# Reading a nanobody interface on a DinB-like protein

The starting design is a 120-residue nanobody set against a DinB-like domain-containing protein from Chloroflexota.

Target sequence: MDKATLIRRIHEERERLLQALEGLSPEEMTDVPVVGEWTVKDILAHLAVWQGRLITALFQLEQGRRPKDLELSPAEVDALNARIYREQKDRPLERVLADLHGTFQQLLRRLERFSDADLTQPGRFPGLAGPLWELIASETYEHDAEHRVDIERWRAARRGSPGG

Starting nanobody: QVQLVESGGGLVQAGGSLRLSCAASGSDFRFKIMGWYRQAPGKQRELVAAITGFGSTDYGDFVKGRFTISRGNAKNTVYLQMNSLSVEDTAVYYCAAKPGLEGLSEFDYWGQGTQVTVSS

This is the structural model for those sequences.
């Protein structure tokens, strides 16, 4: 996948995520669980933190280093997600939204530093099993889509059960 | 709709090997963590193996190097190579996937399970 196509998909899926939030009040975004105990705000904070970690990983790859996040075990990823949840829980919604938008803009700026060859050629970045665009896709528009689906399912369940 | 489908279970002699496969369908995204759990009759479900999108792995203590989890070439495909099987490994084996926002050990998607029976 070339850079123009990758950036277009990143924008498109972010727009779909934001559309899934339309019509929710701040209280619905902060006080109502969507998945387990996680609210919309918790999901957005999670997305923002992981996007910031991707920016760091991309910087490390530019410097010829293997990002530490590629070495996290399943248990360490699970523990990191729980730590992010706890650390972000009390962050105000407005700050979480600013984080989400700010990391998105920083990511787009970071992507300008990579060529189409950088994104598409396997083995371009030692320690990365596939082409770089797959890592970026996994941590951007695929990650956004995953949690957009969670939000949409939650909203559909509320519409299908007006008395509840 | 996400579906996880296991295959490769069956009857095997003690000391033998099996290879379990799992593929997810109905998802346009890569799961962050996929894994295998097992449940023997009257026992609690327990972790066998888990793998991240980057290939890092965890194993249950009882595995002791006998099993290997790997990712396949196809998106959201995992394998479990099971060697040196004993009667204690008899269980239903479940594929699981964690996209996964809640609970430190909870997986959001589960397969129907595949029976592994080890005869002495």
């Amino acid at each position: 996948m070339d850079k123009a196509t990758l950036i277009r998909r990143i924008h498109e899926e972010r727009e779909r995520l934001l559309q899934a939030l339309e019509g929710l009040s701040p209280e619905e975004m902060t006080d109502v669980p969507v998945v387990g105990e996680w609210t919309v705000k918790d999901i957005l904070a999670h997305l923002a933190v992981w996007q910031g970690r991707l920016i760091t990983a991309l910087f490390q790859l530019e410097q010829g280093r293997r990002p530490k996040d590629l070495e996290l075990s399943p248990a360490e990823v699970d523990a990191l997600n729980a730590r992010i949840y706890r650390e972000q829980k009390d962050r105000p919604l407005e700050r979480v939204l600013a984080d989400l938008h700010g990391t998105f803009q920083q990511l787009l700026r970071r992507l300008e530093r990579f060529s189409d060859a950088d994104l598409t050629q396997p083995g371009r970045f030692p320690g990365l099993a596939g082409p770089l665009w797959e890592l970026i896709a996994s941590e951007t528009y695929e990650h956004d889509a995953e949690h957009r689906v969670d939000i949409e399912r939650w909203r559909a369940a509320r519409r299908g059960s007006p008395g509840g | 709709q996400v579906q996880l489908v296991e295959s490769g279970g069956g009857l095997v002699q003690a000391g033998g090997s099996l290879r379990l496969s799992c593929a997810a369908s109905g998802s346009d995204f890569r799961f962050k963590i996929m894994g295998w759990y097992r449940q023997a009759p009257g026992k609690q479900r327990e972790l066998v193996a888990a793998i991240t999108g980057f290939g890092s792995t965890d194993y249950g203590d009882f595995v002791k190097g006998r099993f290997t989890i790997s990712r396949g070439n196809a998106k959201n495909t995992v394998y479990l190579q099971m060697n040196s099987l004993s009667v204690e490994d008899t269980a239903v084996y479940y594929c699981a996937a964690k996209p996964g926002l809640e609970g430190l050990s909870e997986f959001d998607y589960w397969g129907q399970g595949t029976q592994v029976t080890v005869s002495s």

Positions count from 1 along these sequences, not by Kabat or IMGT. Target residues are always marked as such, and all others are the binder's.

All three binding loops touch a surface that mixes acidic and hydrophobic patches. In CDR1, F29 rests on target E142 and E146, while K32 forms a salt bridge with target E139. I33 joins CDR2 residues A50, T52 and D58 around target P74, and F54 covers target L70 and L135. In CDR3, K98 pairs with target D78 and L101 lies against target W38. Framework K75 adds a salt bridge to target E142.

All structures here are predictions, and rankings come from a computational score, not from experiment. Each trial edits the best design so far and is compared with it. Close-ups show the old side chain in gray, the new one in orange and target residues in blue.

## Trial 1: S56P

In CDR2, S56 hydrogen-bonded to the backbone of target L70 and L72. Proline gives up those bonds and packs against target E71 and L72. The design ranked better and became the running best. The ring may fit this stretch well while stiffening the binder's loop in a useful shape.

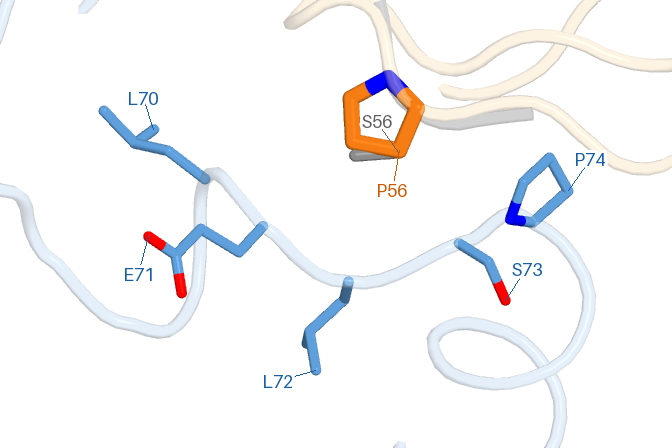
S56P beside target residues L70 through P74. The close-ups each come from a single predicted structure, whose polar contacts are dashed; some don't hold up in repeat predictions, and the text doesn't count them.

## Trial 2: G100R

G100 in CDR3 made a backbone hydrogen bond to target N81. Arginine keeps it and adds no steady contact. The ranking was about the same, so glycine stayed. An interaction made through the backbone probably depends little on this side chain.

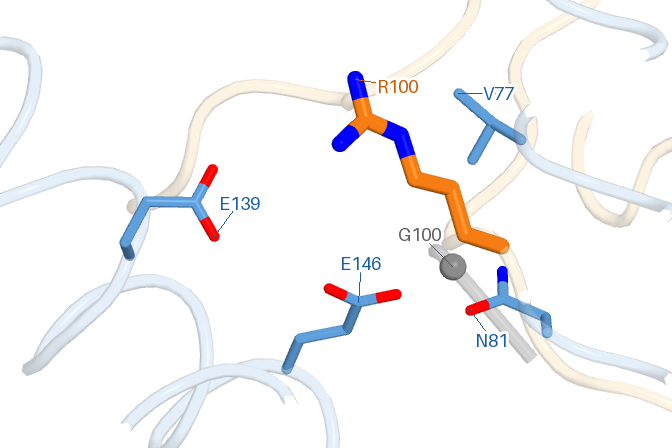
G100R with target V77, N81, E139 and E146.

## Trial 3: A50G

The methyl group of A50 in CDR2 rested on target P74, which glycine barely reaches. The variant ranked about the same, and alanine stayed. With several other residues surrounding that proline, this small contact seems dispensable.

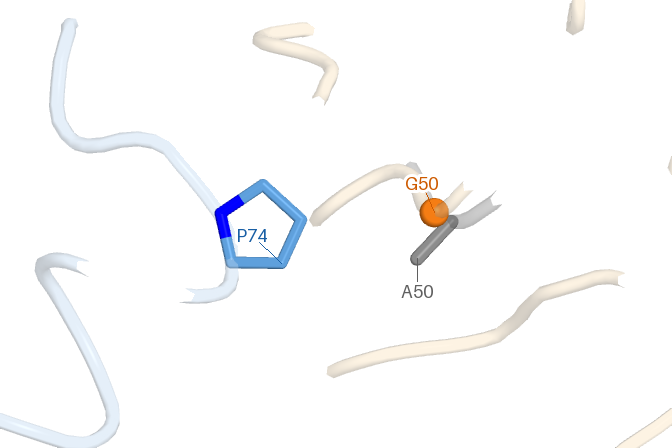
A50G beside target P74.

## Trial 4: T52N

T52 in CDR2 packed against target S73 and P74. Asparagine keeps the proline contact and hydrogen-bonds to the backbone of target L72. It ranked worse. The new bond may not repay the cost of fitting a longer, more polar group where compact threonine sat.

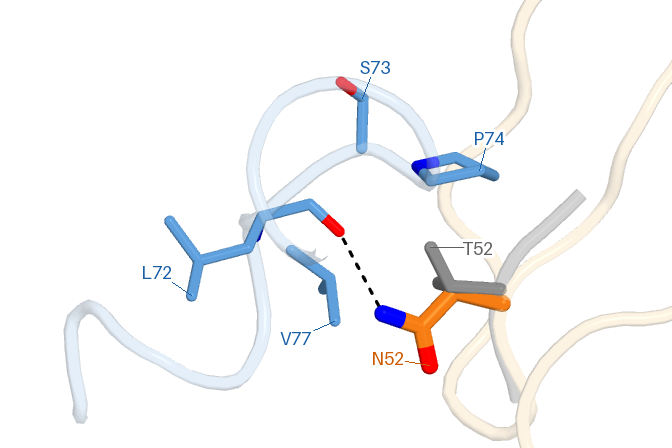
T52N with target L72, S73, P74 and V77.

## Trial 5: K98A

K98 in CDR3 formed a salt bridge with target D78. Alanine makes no steady contact, although D58 picks up packing on target A75. The design ranked worse, probably because it lost a positive charge facing an acidic surface.

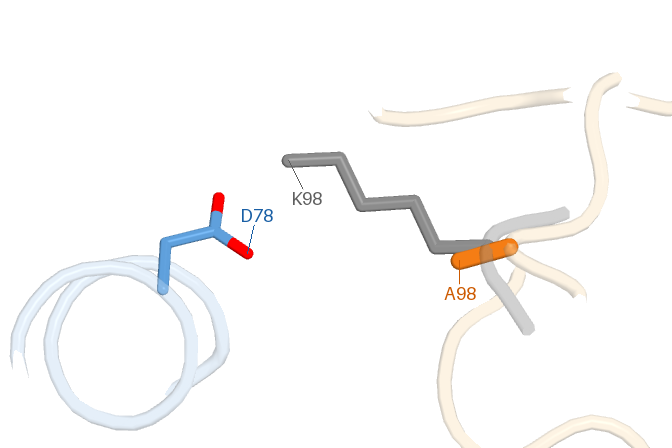
K98A beside target D78.

## Trial 6: T57W

T57 in CDR2 only grazed target S73 and P74. With tryptophan there, no confident pose emerged, and the design ranked far worse. The large ring might crowd the interface or distort the loop, but there are no reliable contacts to say which.

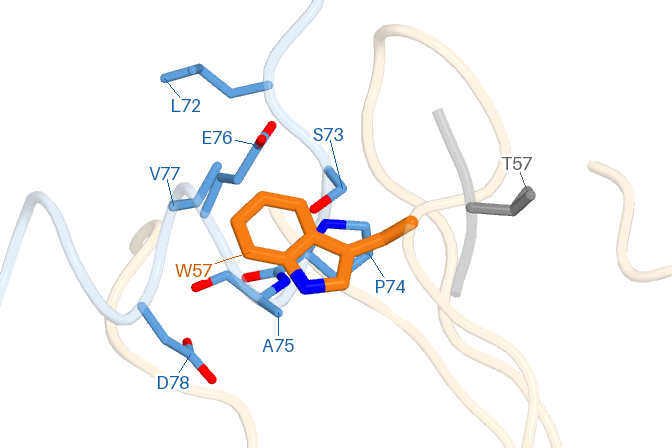
T57W laid onto the earlier design's pose, with target L72 through D78.

## Trial 7: T52I

This edit replaces the threonine lying against target S73 and P74 with a larger, nonpolar residue. Isoleucine gave no confident pose and ranked far worse. Together with T52N, that suggests the position needs threonine's small size, and perhaps its hydroxyl too.

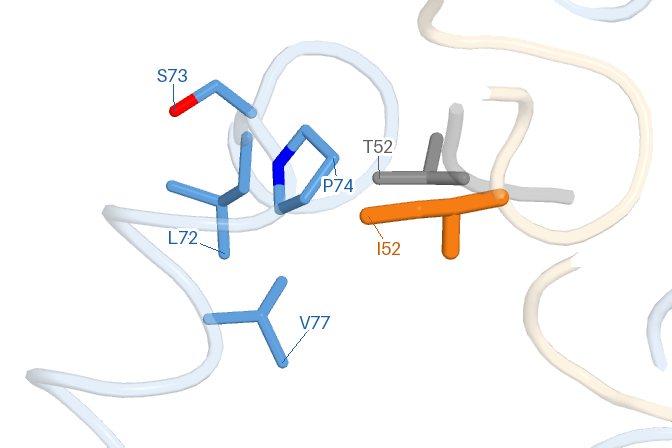
T52I with target L72, S73, P74 and V77.

## Trial 8: K98H

Here histidine replaces the lysine paired with target D78. In a shifted pose, it packs on target F59 and makes a backbone hydrogen bond to target R110. K32 leaves target H143, and L101 leaves target V35. The design ranked worse. Shorter and mostly neutral, histidine is probably a poor substitute for lysine's charge.

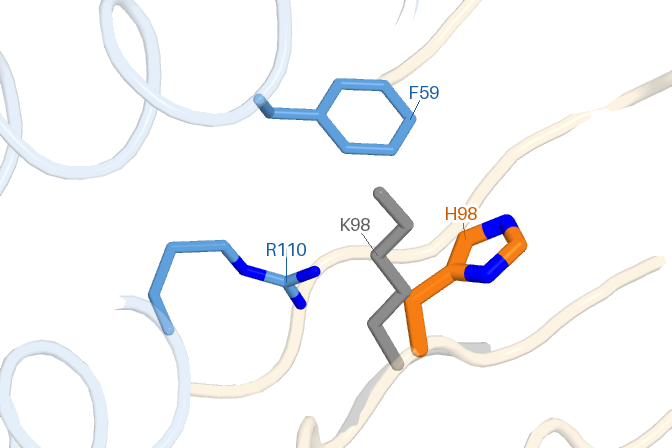
K98H with target F59 and R110, the old binder laid onto the new pose.

## Trial 9: F54Y and K98R

F54 covered target L70 and L135, while K98 paired with target D78. Tyrosine keeps the packing and adds hydrogen bonds to target S138 and E139. Arginine preserves its predecessor's salt bridge, though K75 loses the one to target E142. The pair ranked better and was carried forward. Tyrosine's hydroxyl plausibly suits the polar rim of this leucine patch, but neither edit was tested alone, so neither can take the credit.

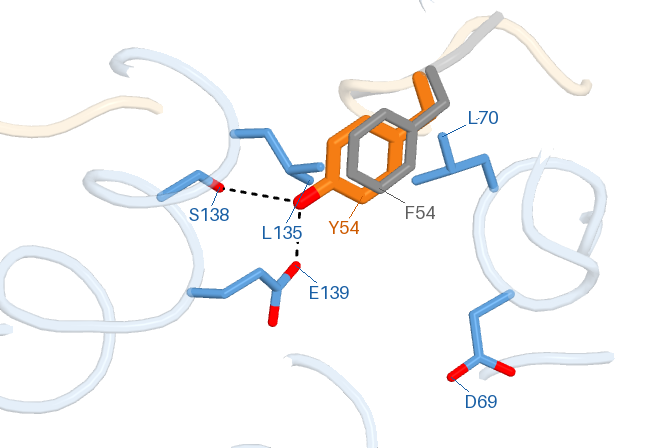
F54Y with target D69, L70, L135, S138 and E139.

## Trial 10: T57F and L104W

T57 barely touched target S73 and P74, and L104 in CDR3 only brushed target V35 and G36. Making both aromatic left no confident pose, and the design ranked far worse. This echoes T57W and fits a dislike of bulk at 57, though the effect of L104W cannot be separated out.

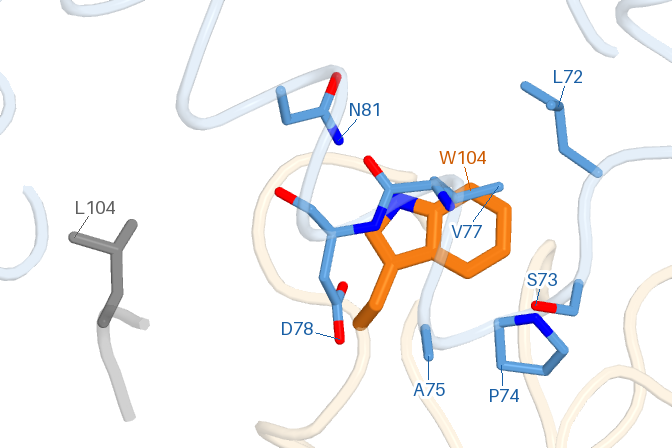
L104W laid onto the earlier design's pose, with target L72, S73, P74, A75, V77, D78 and N81.

## Trial 11: G53N

G53 in CDR2 had no steady contact. Asparagine hydrogen-bonds to target S138, and the pose shifts. R98 leaves target D78 for salt bridges with target E146 and D150, while K75 regains target E142. K32 trades its contacts with target S138 and H143 for packing on target V77.

The design ranked far better and became the running best. The benefit probably reflects both the new hydrogen bond and the reseating, which lets arginine's broad charged tip meet two acids on one helix.

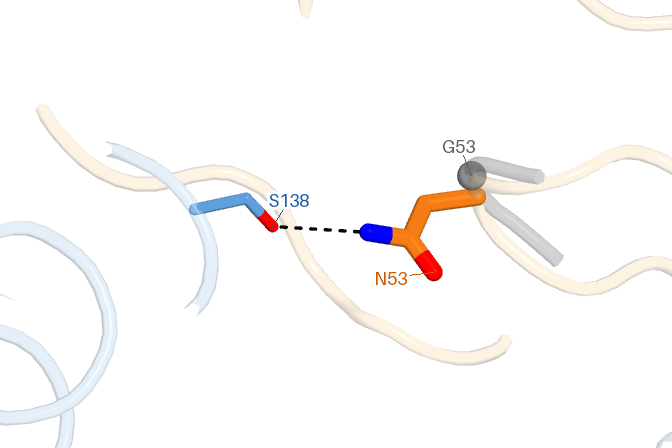
G53N beside target S138.

## Trial 12: K32H

K32 in CDR1 packed on target V77 and paired with target E139. Histidine holds no steady contact. The pose shifts, bringing R30 to target W133 and E134, while F29 leaves target E142 and E146 and I33 leaves target V77. The design ranked far worse. Lysine's long hydrocarbon stem and charged tip probably anchor the loop.

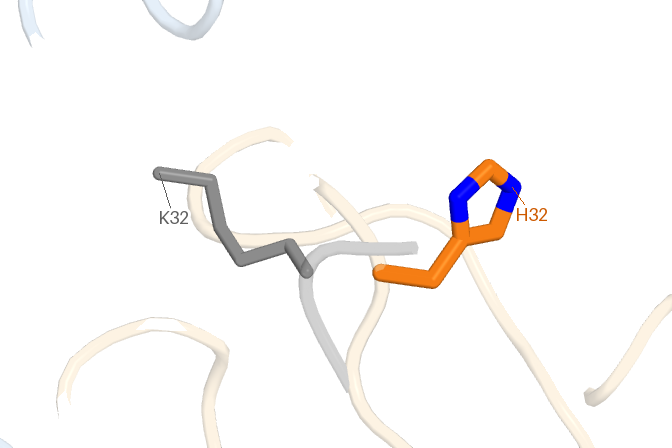
K32H, the old binder laid onto the new pose, with no target residue close enough to draw.

## Trial 13: Y54L and R98K

Y54 covered target L70 and L135 and hydrogen-bonded to target E139, while R98 bridged target E146 and D150. Leucine keeps only the packing, and lysine pairs with target D78 instead. Other CDR3 contacts rearrange, with P99 reaching target E146 and G100 bonding to target N81. The design ranked far worse. Losing the hydroxyl, the double salt bridge or both could be responsible.

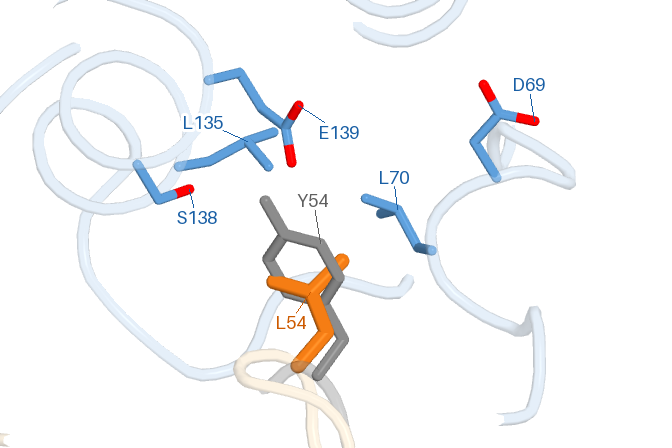
Y54L with target D69, L70, L135, S138 and E139.

## Trial 14: R98H

R98 both packed on target E146 and formed salt bridges with target E146 and D150. Histidine retains the packing alone, and among other changes K75 loses its pairing with target E142. The design ranked worse. As with K98A and K98H, the likely lesson is that this position needs a long, positive side chain.

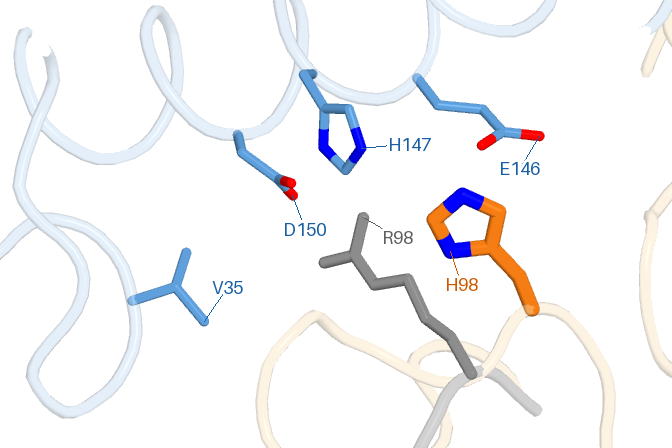
R98H with target V35, E146, H147 and D150.

## Trial 15: Y109A

Y109, at the end of CDR3, hydrogen-bonded to target R153. Alanine has no steady contact, and the pose shifts. R30 moves onto target W133 and E134 as F29 leaves target E142 and E146 and K32 leaves target V77. The design ranked far worse. The resemblance to K32H suggests that tyrosine helps hold the whole binder's orientation.

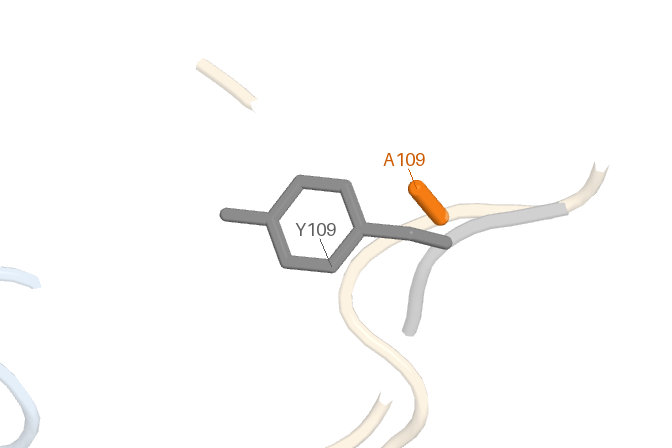
Y109A, the old binder laid onto the new pose, with no target residue close enough to draw.

## Trial 16: D58F

D58 in CDR2 rested on target P74 and hydrogen-bonded to the backbone of target A75. Phenylalanine packs on target L72, S73 and P74 in a different pose. It ranked far worse. Aspartate is well suited to accepting a hydrogen bond from an exposed backbone NH at the start of a helix, a role that extra packing apparently cannot replace.

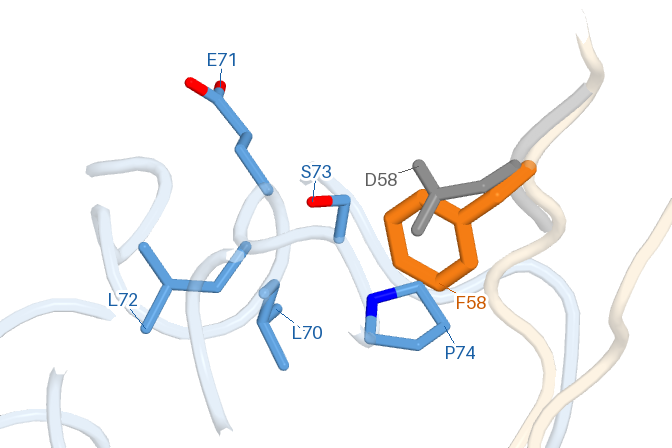
D58F with target L70 through P74, the old binder laid onto the new pose.

## Trial 17: D28E

D28 in CDR1 barely touched target E142. The longer glutamate forms a salt bridge with target R148, and the pose shifts. Some packing is gained, including K32 on target H143, but K32 and I33 both leave target V77, and K75 separates from target E142. The design ranked worse. The new bridge may pull the binder away from more useful contacts.

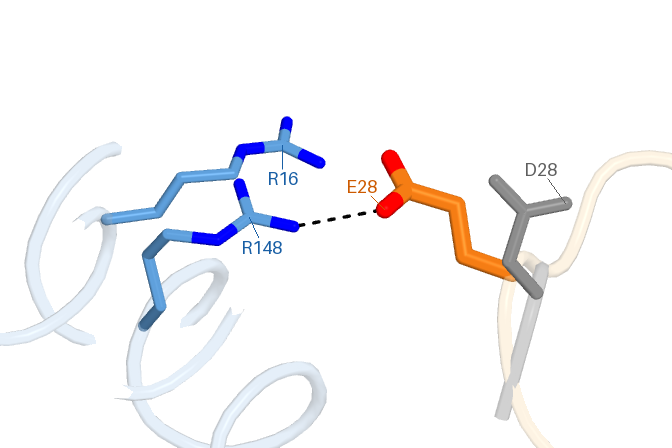
D28E with target R16 and R148.

## The final design

The overall best came from trial 11 and carries G53N, F54Y, S56P and K98R. It ranked far better than the start, and its predicted interface is confident.

Final nanobody: QVQLVESGGGLVQAGGSLRLSCAASGSDFRFKIMGWYRQAPGKQRELVAAITNYGPTDYGDFVKGRFTISRGNAKNTVYLQMNSLSVEDTAVYYCAARPGLEGLSEFDYWGQGTQVTVSS

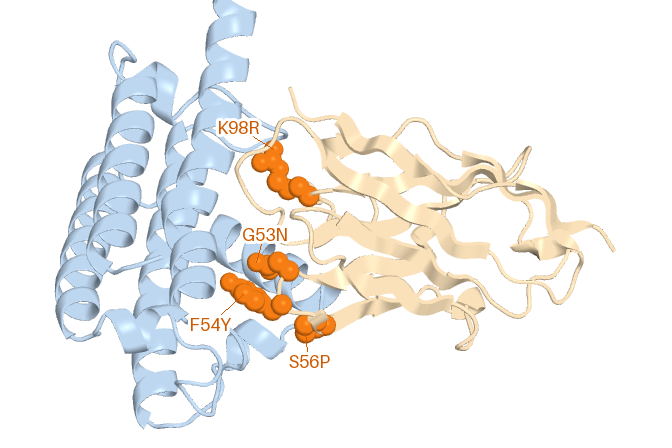
The final complex, with the target pale blue, the binder pale orange and side chains that differ from the start as orange spheres.

## What this target wants

The predictions favor long, positive side chains facing the target's acidic helical surface: K32 at target E139, and R98 at target E146 and D150. K75 and F29 also meet that surface, though neither was varied.

They also favor well-placed polar groups. N53 reaches target S138, D58 meets the backbone of target A75, and Y109 bonds to target R153. Y54 combines a ring for target L70 and L135 with a hydroxyl for target E139, although its contribution was never isolated. Along target E71 through P74, compact residues do well, with threonine at 52 and proline at 56. Positions 50 and 100 each tolerated the one change tried.

The rankings argue against enlarging 52, placing aromatic rings at 57 or 58, trimming 109 to alanine, or removing the positive charge at 32 or 98. A new hydrogen bond or salt bridge did not guarantee a higher rank, so judge each one alongside what happens to the rest of the interface.